# Reshaping a Nanobody Against an Smr Domain-Containing Protein

Target, an Smr domain-containing protein from Flavobacteriales: MKNKIDLHGLSHENALIQVEEFLLMNSFRNDLELELITGNSPKLQEKIINRILNKHNYTYYIPEYNRGMMYITDSKIY

Starting binder, a nanobody numbered sequentially along the chain: EVQLVESGGGLVQAGGSLRLSCVASGIIISINIMAWYRQPPGNERDWVATIYLDRTFYADSVKGRFTVSRDNAKNTLYLQMNSLEPEDTATYYCWDRNNRIWGQGTLVTVSS

Co-folded model of the target and the binder:
């Protein structure tokens, strides 16, 4: 459970801050894998994707079996 | 066209200080995630520090001794290194995460 953030109950602003600060603190990791528990909130997920993940070129997916979760990975450092 | 160029490396005695510079050309680094890495002789590159806007982050081994900063008008990233130890000997690299480019490095040698 090394890289997991539970965003339940956070305001969208606080959730965005937590996700971005975690990614910045771990920007050096080739093998970064971050699990976010967003709850079933497409608006929060879109904010995370557009304001953080696309802006900083992170890869993500939302599993079909659990739409309240997001997985974030980083491109290899080269 | 896009280039990061480090400078300021050299030979310094243990306990001394040194300031490294990384000048960016062909890109604007003011809103990018920028970092310093170092590669000790015969070892892999290790993360040293990251700066994004006004936020800074440091590897445990350098906290309290190193300070990363940026001068946006000069499009330049800095690393102030104080209380240097022989274990800080490495080639220091500037890295722009957004563009995924490295500088060519500047050598820092800390003698005892």
């Amino acid at each position: 459970m090394k890289n997991k953030i539970d965003l339940h109950g956070l305001s969208h602003e606080n959730a965005l801050i937590q996700v971005e600060e975690f990614l910045l603190m771990n920007s050096f990791r080739n093998d970064l894998e971050l699990e976010l528990i967003t709850g079933n909130s497409p608006k929060l997920q879109e904010k995370i994707i557009n304001r953080i993940l696309n802006k900083h070129n992170y890869t993500y997916y939302i599993p079909e079996y659990n739409r309240g979760m997001m997985y974030i990975t980083d491109s290899k450092i080269y | 066209e896009v280039q990061l160029v480090e400078s300021g490396g050299g030979l310094v005695q243990a306990g001394g200080s040194l300031r490294l510079s990384c000048v960016a050309s062909g890109i604007i680094i003011s809103i990018n995630i920028m970092a310093w890495y170092r590669q000790p002789p015969g070892n892999e590159r290790d993360w040293v520090a990251t700066i994004y806007l006004d936020r800074t982050f440091y590897a445990d081994s350098v906290k309290g001794r190193f300070t990363v900063s940026r001068d946006n008008a000069k499009n330049t990233l800095y690393l102030q290194m104080n209380s240097l130890e022989p274990e800080d000997t490495a080639t220091y690299y500037c890295w722009d995460r957004n563009n995924r480019i490295w500088g060519q490095g500047t050598l820092v040698t800390v003698s005892s």

Structures and outcomes here are all computed: predictions about the interface, not measured affinities, decide which variant counts as stronger or weaker.

## CDR loops around Leu24, Asp74 and Glu20

Does I33M/R97I/R100K make the starting design a weaker binder of the target? Yes, much weaker by prediction, so the start remains the running best. In the start, binder Ile33 (CDR1) lies against target Leu24 and His56. Arg97 (CDR3) pairs with target Asp74, bonds to the backbone of His56 and rests on Tyr58, while Arg100 (CDR3) also pairs with Asp74. The variant gets no reliable placement on the target. Losing the positive charge at 97 may contribute, but the trial cannot separate the three substitutions.

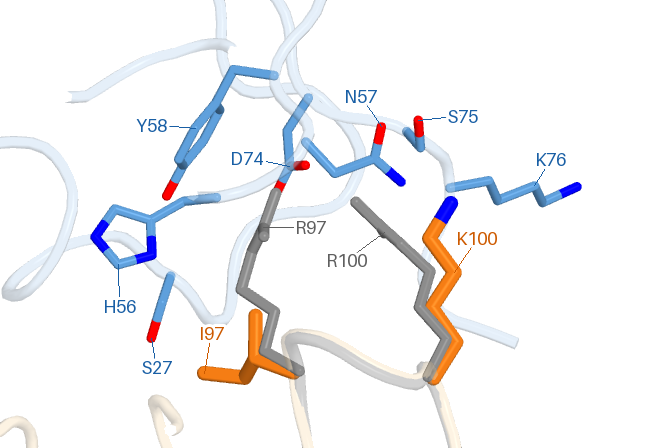
R97I and R100K near target His56, Tyr58 and Asp74, with the old side chains gray, the new ones orange and the target's residues blue; the variant is laid onto the earlier design's pose. Each close-up shows one of several predicted models, with close polar atoms joined by dashes; only those that persist from model to model count as bonds in the text.

Assess whether the Y52Q/R55E/W95L variant is likely to gain or lose affinity for the target. It is likely to lose a great deal, and the start stays in place. Binder Tyr52 (CDR2) covers target Leu24 and His56 and hydrogen-bonds to Lys55; Arg55 (CDR2) forms a salt bridge with Glu20; Trp95 (CDR3) touches Ile77. None of these contacts can be traced in the variant, whose modelled position is too uncertain to read. R55E puts a negative charge where the partner is already negative, a plausible part of the loss.

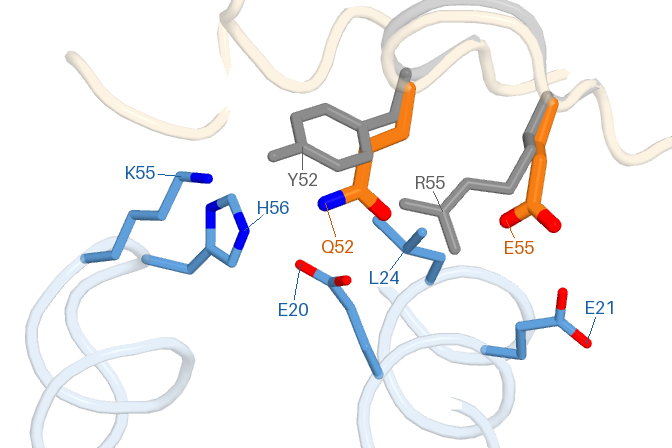
Y52Q and R55E near target Glu20, Leu24, Lys55 and His56, with the variant laid onto the earlier design's pose.

I would be grateful to learn whether the Y52K/R97V/N98W variant is expected to keep, gain or lose binding to the target. It is expected to lose binding heavily, and the start is still the running best. Y52K removes the aromatic ring that covers Leu24 and His56, and sets a positive charge near target Lys55. R97V removes the charge that pairs with Asp74. Asn98 (CDR3) makes only slight contact with Lys55 and His56 in the start, so N98W replaces little that is visible. The complex is not predicted with confidence, and the blame cannot be divided.

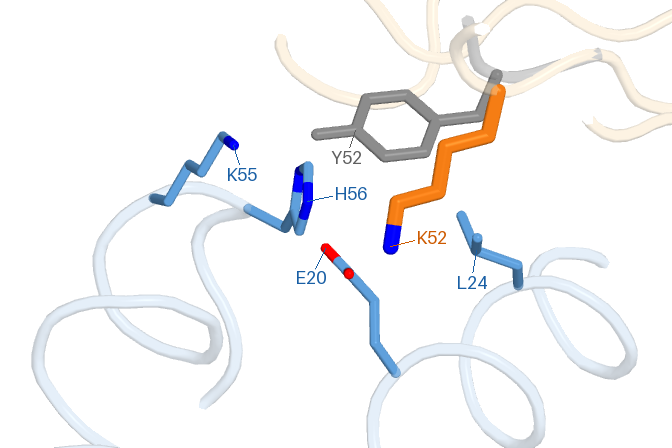
Y52K near target Glu20, Leu24, Lys55 and His56, with the variant laid onto the earlier design's pose.

Does F57I/R97L/R100K make this binder a weaker binder of the target? Yes, far weaker in the prediction, and nothing is carried forward. Phe57 (CDR2) starts out against target Leu24 and Met25 on the helix, with Arg97 and Arg100 both paired to Asp74. The model settles on no dependable pose for the variant. Leucine at 97 is greasy but uncharged, so it cannot answer Asp74; that may matter here, though F57I and R100K arrive with it.

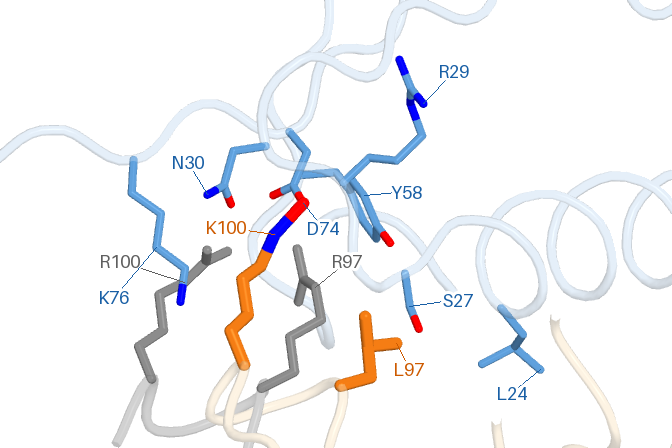
R97L and R100K near target Tyr58, Asp74 and Lys76.

## CDR2 at the helix, CDR3 at the loops

Assess whether the R55W/R97K/R100L variant is likely to gain or lose affinity for the target. It is likely to gain affinity, and it becomes the running best. Trp55 gives up the salt bridge with Glu20 but lies across target Glu20, Glu21 and Leu24. Lys97 keeps the salt bridge with Asp74 and adds contact with Phe28 and Asn57. Leu100 drops its charged partner and rests on Asn57. Elsewhere, binder Ile33 and Thr50 now reach Phe28, and Tyr52 hydrogen-bonds to Glu20. A larger nonpolar surface may explain the gain, but the three substitutions come as a set and share the credit.

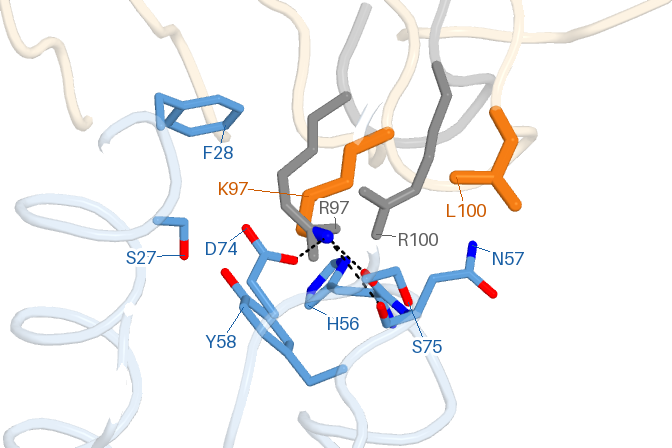
R97K and R100L near target Phe28, His56, Asn57, Tyr58 and Asp74.

I would be grateful to learn whether the I33G/F57Y/K97R variant is expected to keep, gain or lose binding to the target. It is expected to lose binding, and the running best stands. Gly33 has no side chain to fill the space by Leu24 and Phe28 and keeps only a faint touch on His56. Tyr57 holds its place on the helix and adds a hydrogen bond to Glu21. Arg97 keeps the salt bridge with Asp74 but leaves Phe28. The emptied position 33 is a likely contributor, not a proven one.

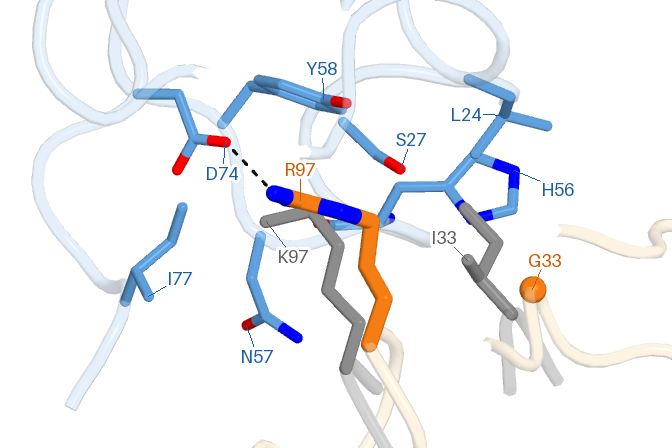
K97R and I33G near target Leu24, His56, Asn57, Tyr58 and Asp74.

## CDR1 beside Leu24, CDR3 beside Asp74

Does I33V make this binder a weaker binder of the target? No, a stronger one by prediction, and I33V joins the running best. Val33 touches the same target residues as isoleucine did: Leu24, Phe28 and His56. The visible change is at Lys97, which now also rests on His56. Valine is slightly smaller, so the fit around it may be easier, but the contacts only hint at why.

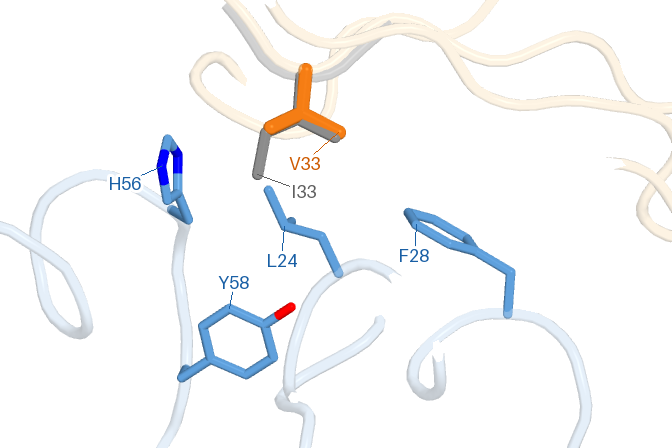
I33V near target Leu24, Phe28, His56 and Tyr58.

Assess whether the K97Q variant is likely to gain or lose affinity for the target. It is likely to lose affinity by a wide margin, so Lys97 stays. Lysine here pairs with Asp74, bonds to the backbone of His56 and lies against Phe28, His56 and Tyr58. Glutamine is polar but carries no charge, and the variant has no pose worth trusting. As the only substitution, it suggests that a positive charge facing Asp74 matters greatly.

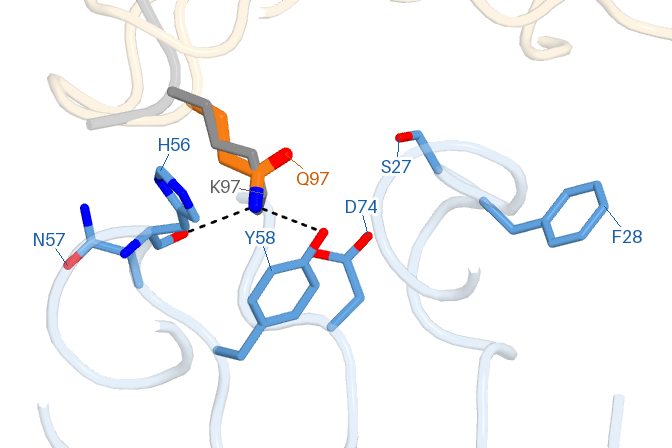
K97Q near target Phe28, His56, Asn57, Tyr58 and Asp74.

I would be grateful to learn whether the Y52L/Y58N/K97R variant is expected to keep, gain or lose binding to the target. It is expected to lose binding, and the running best is unchanged. Leu52 still lies on Glu20 and Leu24 but gives up His56 and the hydrogen bonds to Glu20 and Lys55. The binder's Tyr58 (CDR2) had a backbone hydrogen bond to target Arg29; Asn58 holds no lasting contact. Arg97 keeps Asp74 but again leaves Phe28. Leucine's lack of a polar group may be part of the cost, though the substitutions are not separated.

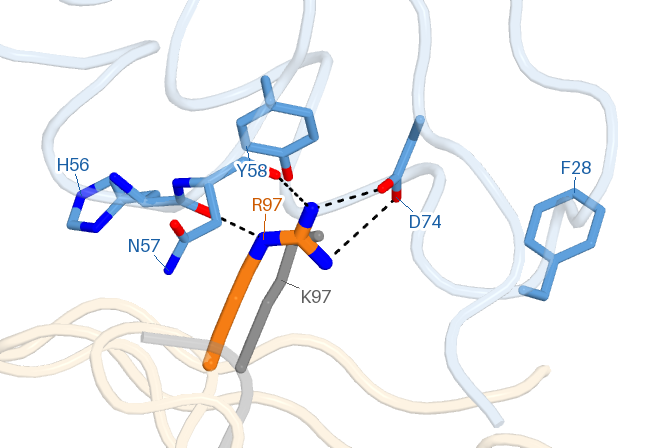
K97R near target Phe28, His56, Asn57, Tyr58 and Asp74.

## CDR2 across Glu20, Glu21 and Leu24

Does W55R make this binder a weaker binder of the target? Yes, weaker by prediction, and Trp55 is retained. Arginine swaps the broad contact with Glu20, Glu21 and Leu24 for a salt bridge with Glu21. Tyr52 also loses its contacts with Glu20, and binder Asp60 loses a salt bridge with target Arg29. Tested alone, this substitution suggests that a large aromatic surface serves better here than a single charge pair.

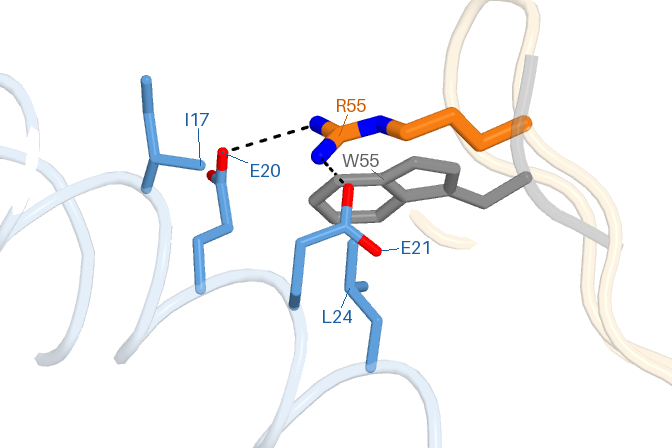
W55R near target Ile17, Glu20, Glu21 and Leu24.

Assess whether the Y52A variant is likely to gain or lose affinity for the target. It is likely to lose very much, and the running best keeps Tyr52. The tyrosine lies over Glu20, Leu24 and His56 and hydrogen-bonds to Glu20 and Lys55. Alanine has neither the ring nor the hydroxyl, and the model no longer places the binder convincingly. With nothing else altered, the result points to Tyr52 as a main support of the interface.

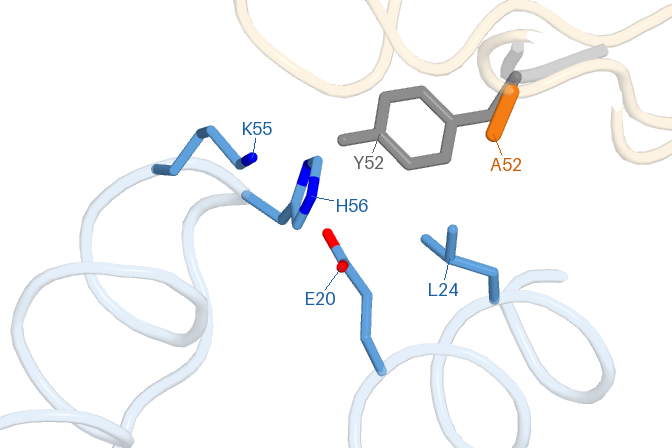
Y52A near target Glu20, Leu24, Lys55 and His56.

I would be grateful to learn whether the V33M variant is expected to keep, gain or lose binding to the target. It is expected to lose binding, so Val33 stays. Methionine still touches Leu24 and His56 but not Phe28. Further off, Trp47 and the backbone of Tyr58 in the binder lose contact with target Arg29, and Trp55 pulls away from Glu20. The longer, more flexible side chain may fit this spot less neatly than valine.

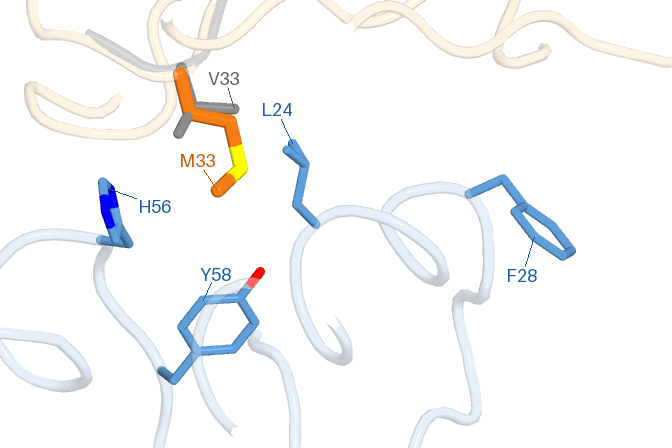
V33M near target Leu24, Phe28, His56 and Tyr58.

Does V33R/W55D/K97H make this binder a weaker binder of the target? Yes, far weaker in the prediction, and the running best holds. V33R brings a charge to a mostly nonpolar spot by Leu24 and Phe28. W55D trades a wide ring for a negative charge beside Glu20 and Glu21. K97H gives up lysine's dependable positive charge near Asp74. Any of these could hurt; no firm pose emerges to show which does.

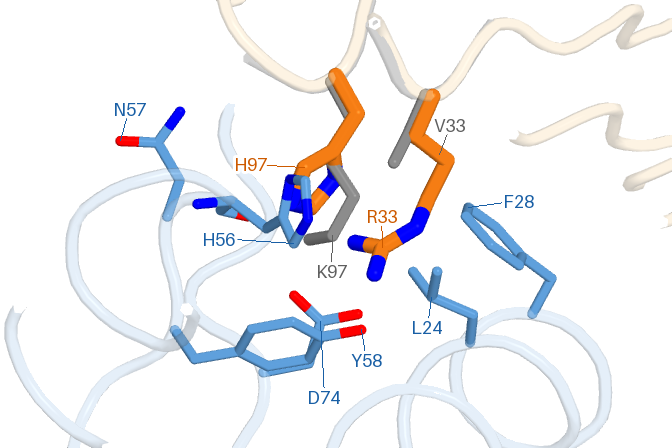
K97H and V33R near target Leu24, Phe28, His56, Tyr58 and Asp74, with the variant laid onto the earlier design's pose.

Assess whether the F57Y variant is likely to gain or lose affinity for the target. It is likely to lose affinity, and Phe57 is kept. Tyr57 still rests on Leu24 and Met25, so the direct contacts do not account for the drop. The differences lie nearby: Tyr52 loses its contacts with Glu20, and Trp47 leaves Arg29. Adding a polar hydroxyl at a greasy patch may disturb the surroundings.

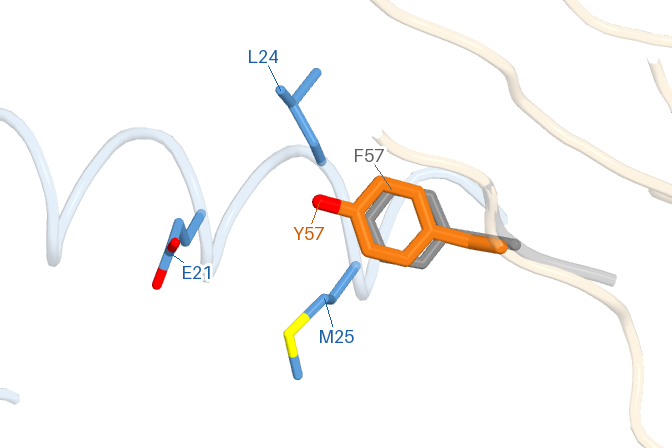
F57Y near target Glu21, Leu24 and Met25.

## CDR3 at Lys55 and His56, CDR2 at Met25

I would be grateful to learn whether the N98D variant is expected to keep, gain or lose binding to the target. It is expected to gain binding, and N98D enters the running best. Asn98 already hydrogen-bonds to His56 and to the backbone of Lys55. Asp98 keeps the bond to His56 and adds a salt bridge with Lys55, while the backbone of binder Ile31 (CDR1) also bonds to Lys55. Some contacts with Phe28 and Arg29 disappear elsewhere. The new pairing of opposite charges probably outweighs them.

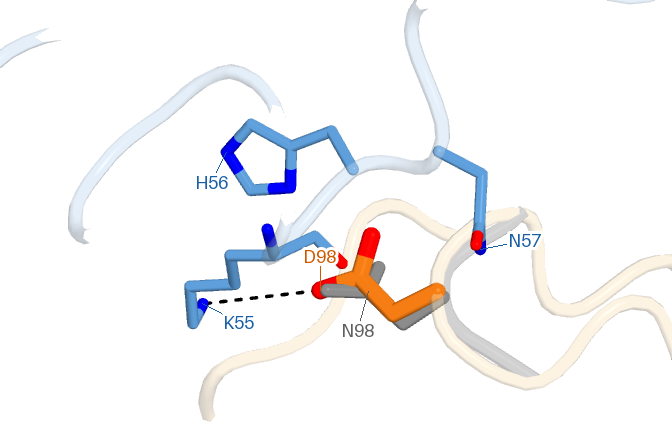
N98D near target Lys55, His56 and Asn57.

Does K97P make this binder a weaker binder of the target? Yes, much weaker by prediction, and lysine remains at 97. Proline has no charge to offer Asp74 and cannot donate a backbone hydrogen bond, while the backbone of Lys97 bonds to target Asn57. The model finds no believable arrangement for the variant. Loss of the charge fits what K97Q shows, and proline's rigidity may add to it.

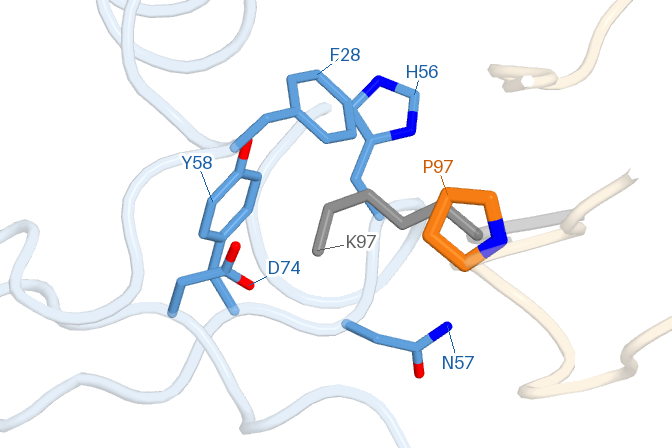
K97P near target Phe28, His56, Asn57, Tyr58 and Asp74, with the variant laid onto the earlier design's pose.

Assess whether the F57L variant is likely to gain or lose affinity for the target. Likely neither: affinity probably holds, and the running best is left as it is. Leu57 stays on Met25 but gives up Leu24, and Trp55 loses Glu20. In exchange, Val33 touches Phe28 and the binder's Tyr58 regains its backbone bond to Arg29. Leucine is still nonpolar and fairly large, which may be enough here.

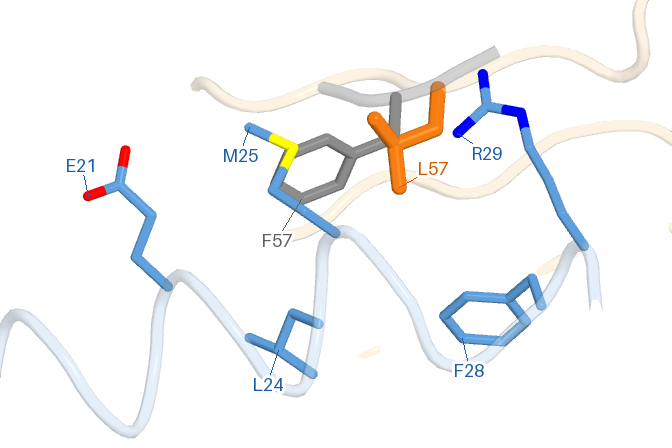
F57L near target Glu21, Leu24, Met25, Phe28 and Arg29.

I would be grateful to learn whether the A35F/T50L/D98L variant is expected to keep, gain or lose binding to the target. It is expected to lose binding severely, and the running best stands. D98L removes the salt bridge with Lys55 and the hydrogen bond to His56. Ala35 (CDR1) only grazes Phe28 and Thr50 (CDR2) lies against it, so both replacements add bulk nearby. No secure pose results, and the lost charge at 98 is one likely cause among the three.

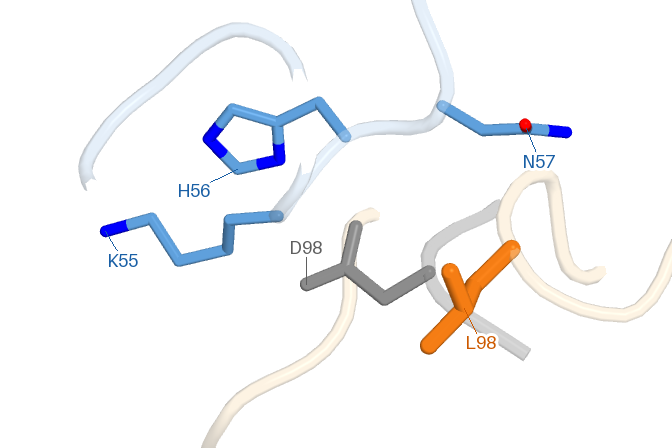
D98L near target Lys55, His56 and Asn57.

Does I31Y/V33T/D98F make this binder a weaker binder of the target? Yes, far weaker in the prediction, and nothing is carried forward. D98F replaces the charge facing Lys55 with a nonpolar ring. V33T puts a hydroxyl against Leu24 and His56, and I31Y enlarges a residue whose backbone bonds to Lys55. The modelled complex is not dependable, so the share of each stays open, though losing the charge at 98 is again a reasonable suspect.

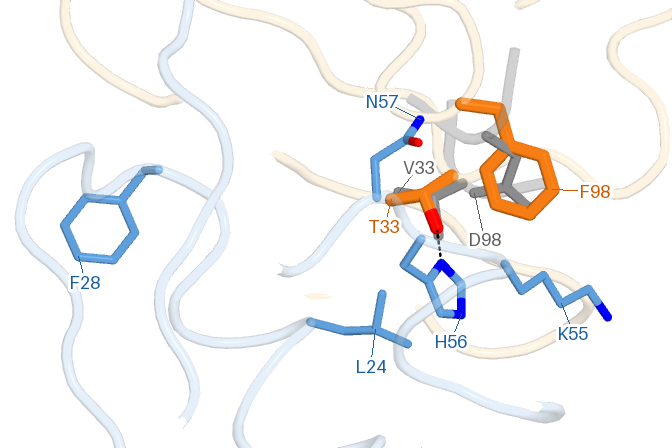
D98F and V33T near target Leu24, Phe28, Lys55, His56 and Asn57.

## The design that stands at the end

The overall best is the N98D variant, which differs from the start by I33V/R55W/R97K/N98D/R100L and is predicted to bind far more strongly.

Final binder: EVQLVESGGGLVQAGGSLRLSCVASGIIISINVMAWYRQPPGNERDWVATIYLDWTFYADSVKGRFTVSRDNAKNTLYLQMNSLEPEDTATYYCWDKDNLIWGQGTLVTVSS

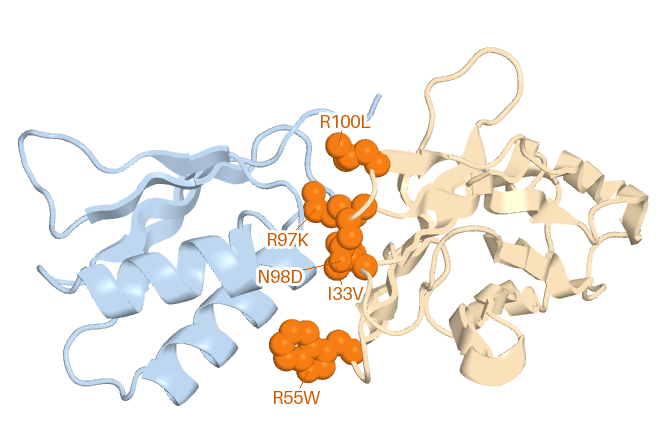
The whole final complex, with the target pale blue, the binder pale orange and the side chains that differ from the start shown as orange spheres.

## What this target wants from a binder

The predictions favor a binder that meets the target's helix with broad, mostly nonpolar side chains and its loops with well-placed charges.

On the helix side, position 52 wants tyrosine; alanine alone is ruinous in the model. Position 55 favors tryptophan over arginine, and acidic residues there look unwise beside Glu20 and Glu21, though they were tried only in company. Position 57 wants a large nonpolar side chain: phenylalanine and leucine come out level, tyrosine lower. Position 33 favors valine over isoleucine and methionine, while glycine, threonine and arginine appear only in losing combinations.

On the loop side, position 97 needs a positive charge for Asp74. Lysine is the safest choice; arginine suits the start, but its return comes only within weaker combinations. Neutral replacements should be avoided. Position 98 favors aspartate, facing Lys55, over asparagine, and bulky nonpolar residues there accompany large losses. Leucine at 100 belongs to a successful set, but its own share is unknown.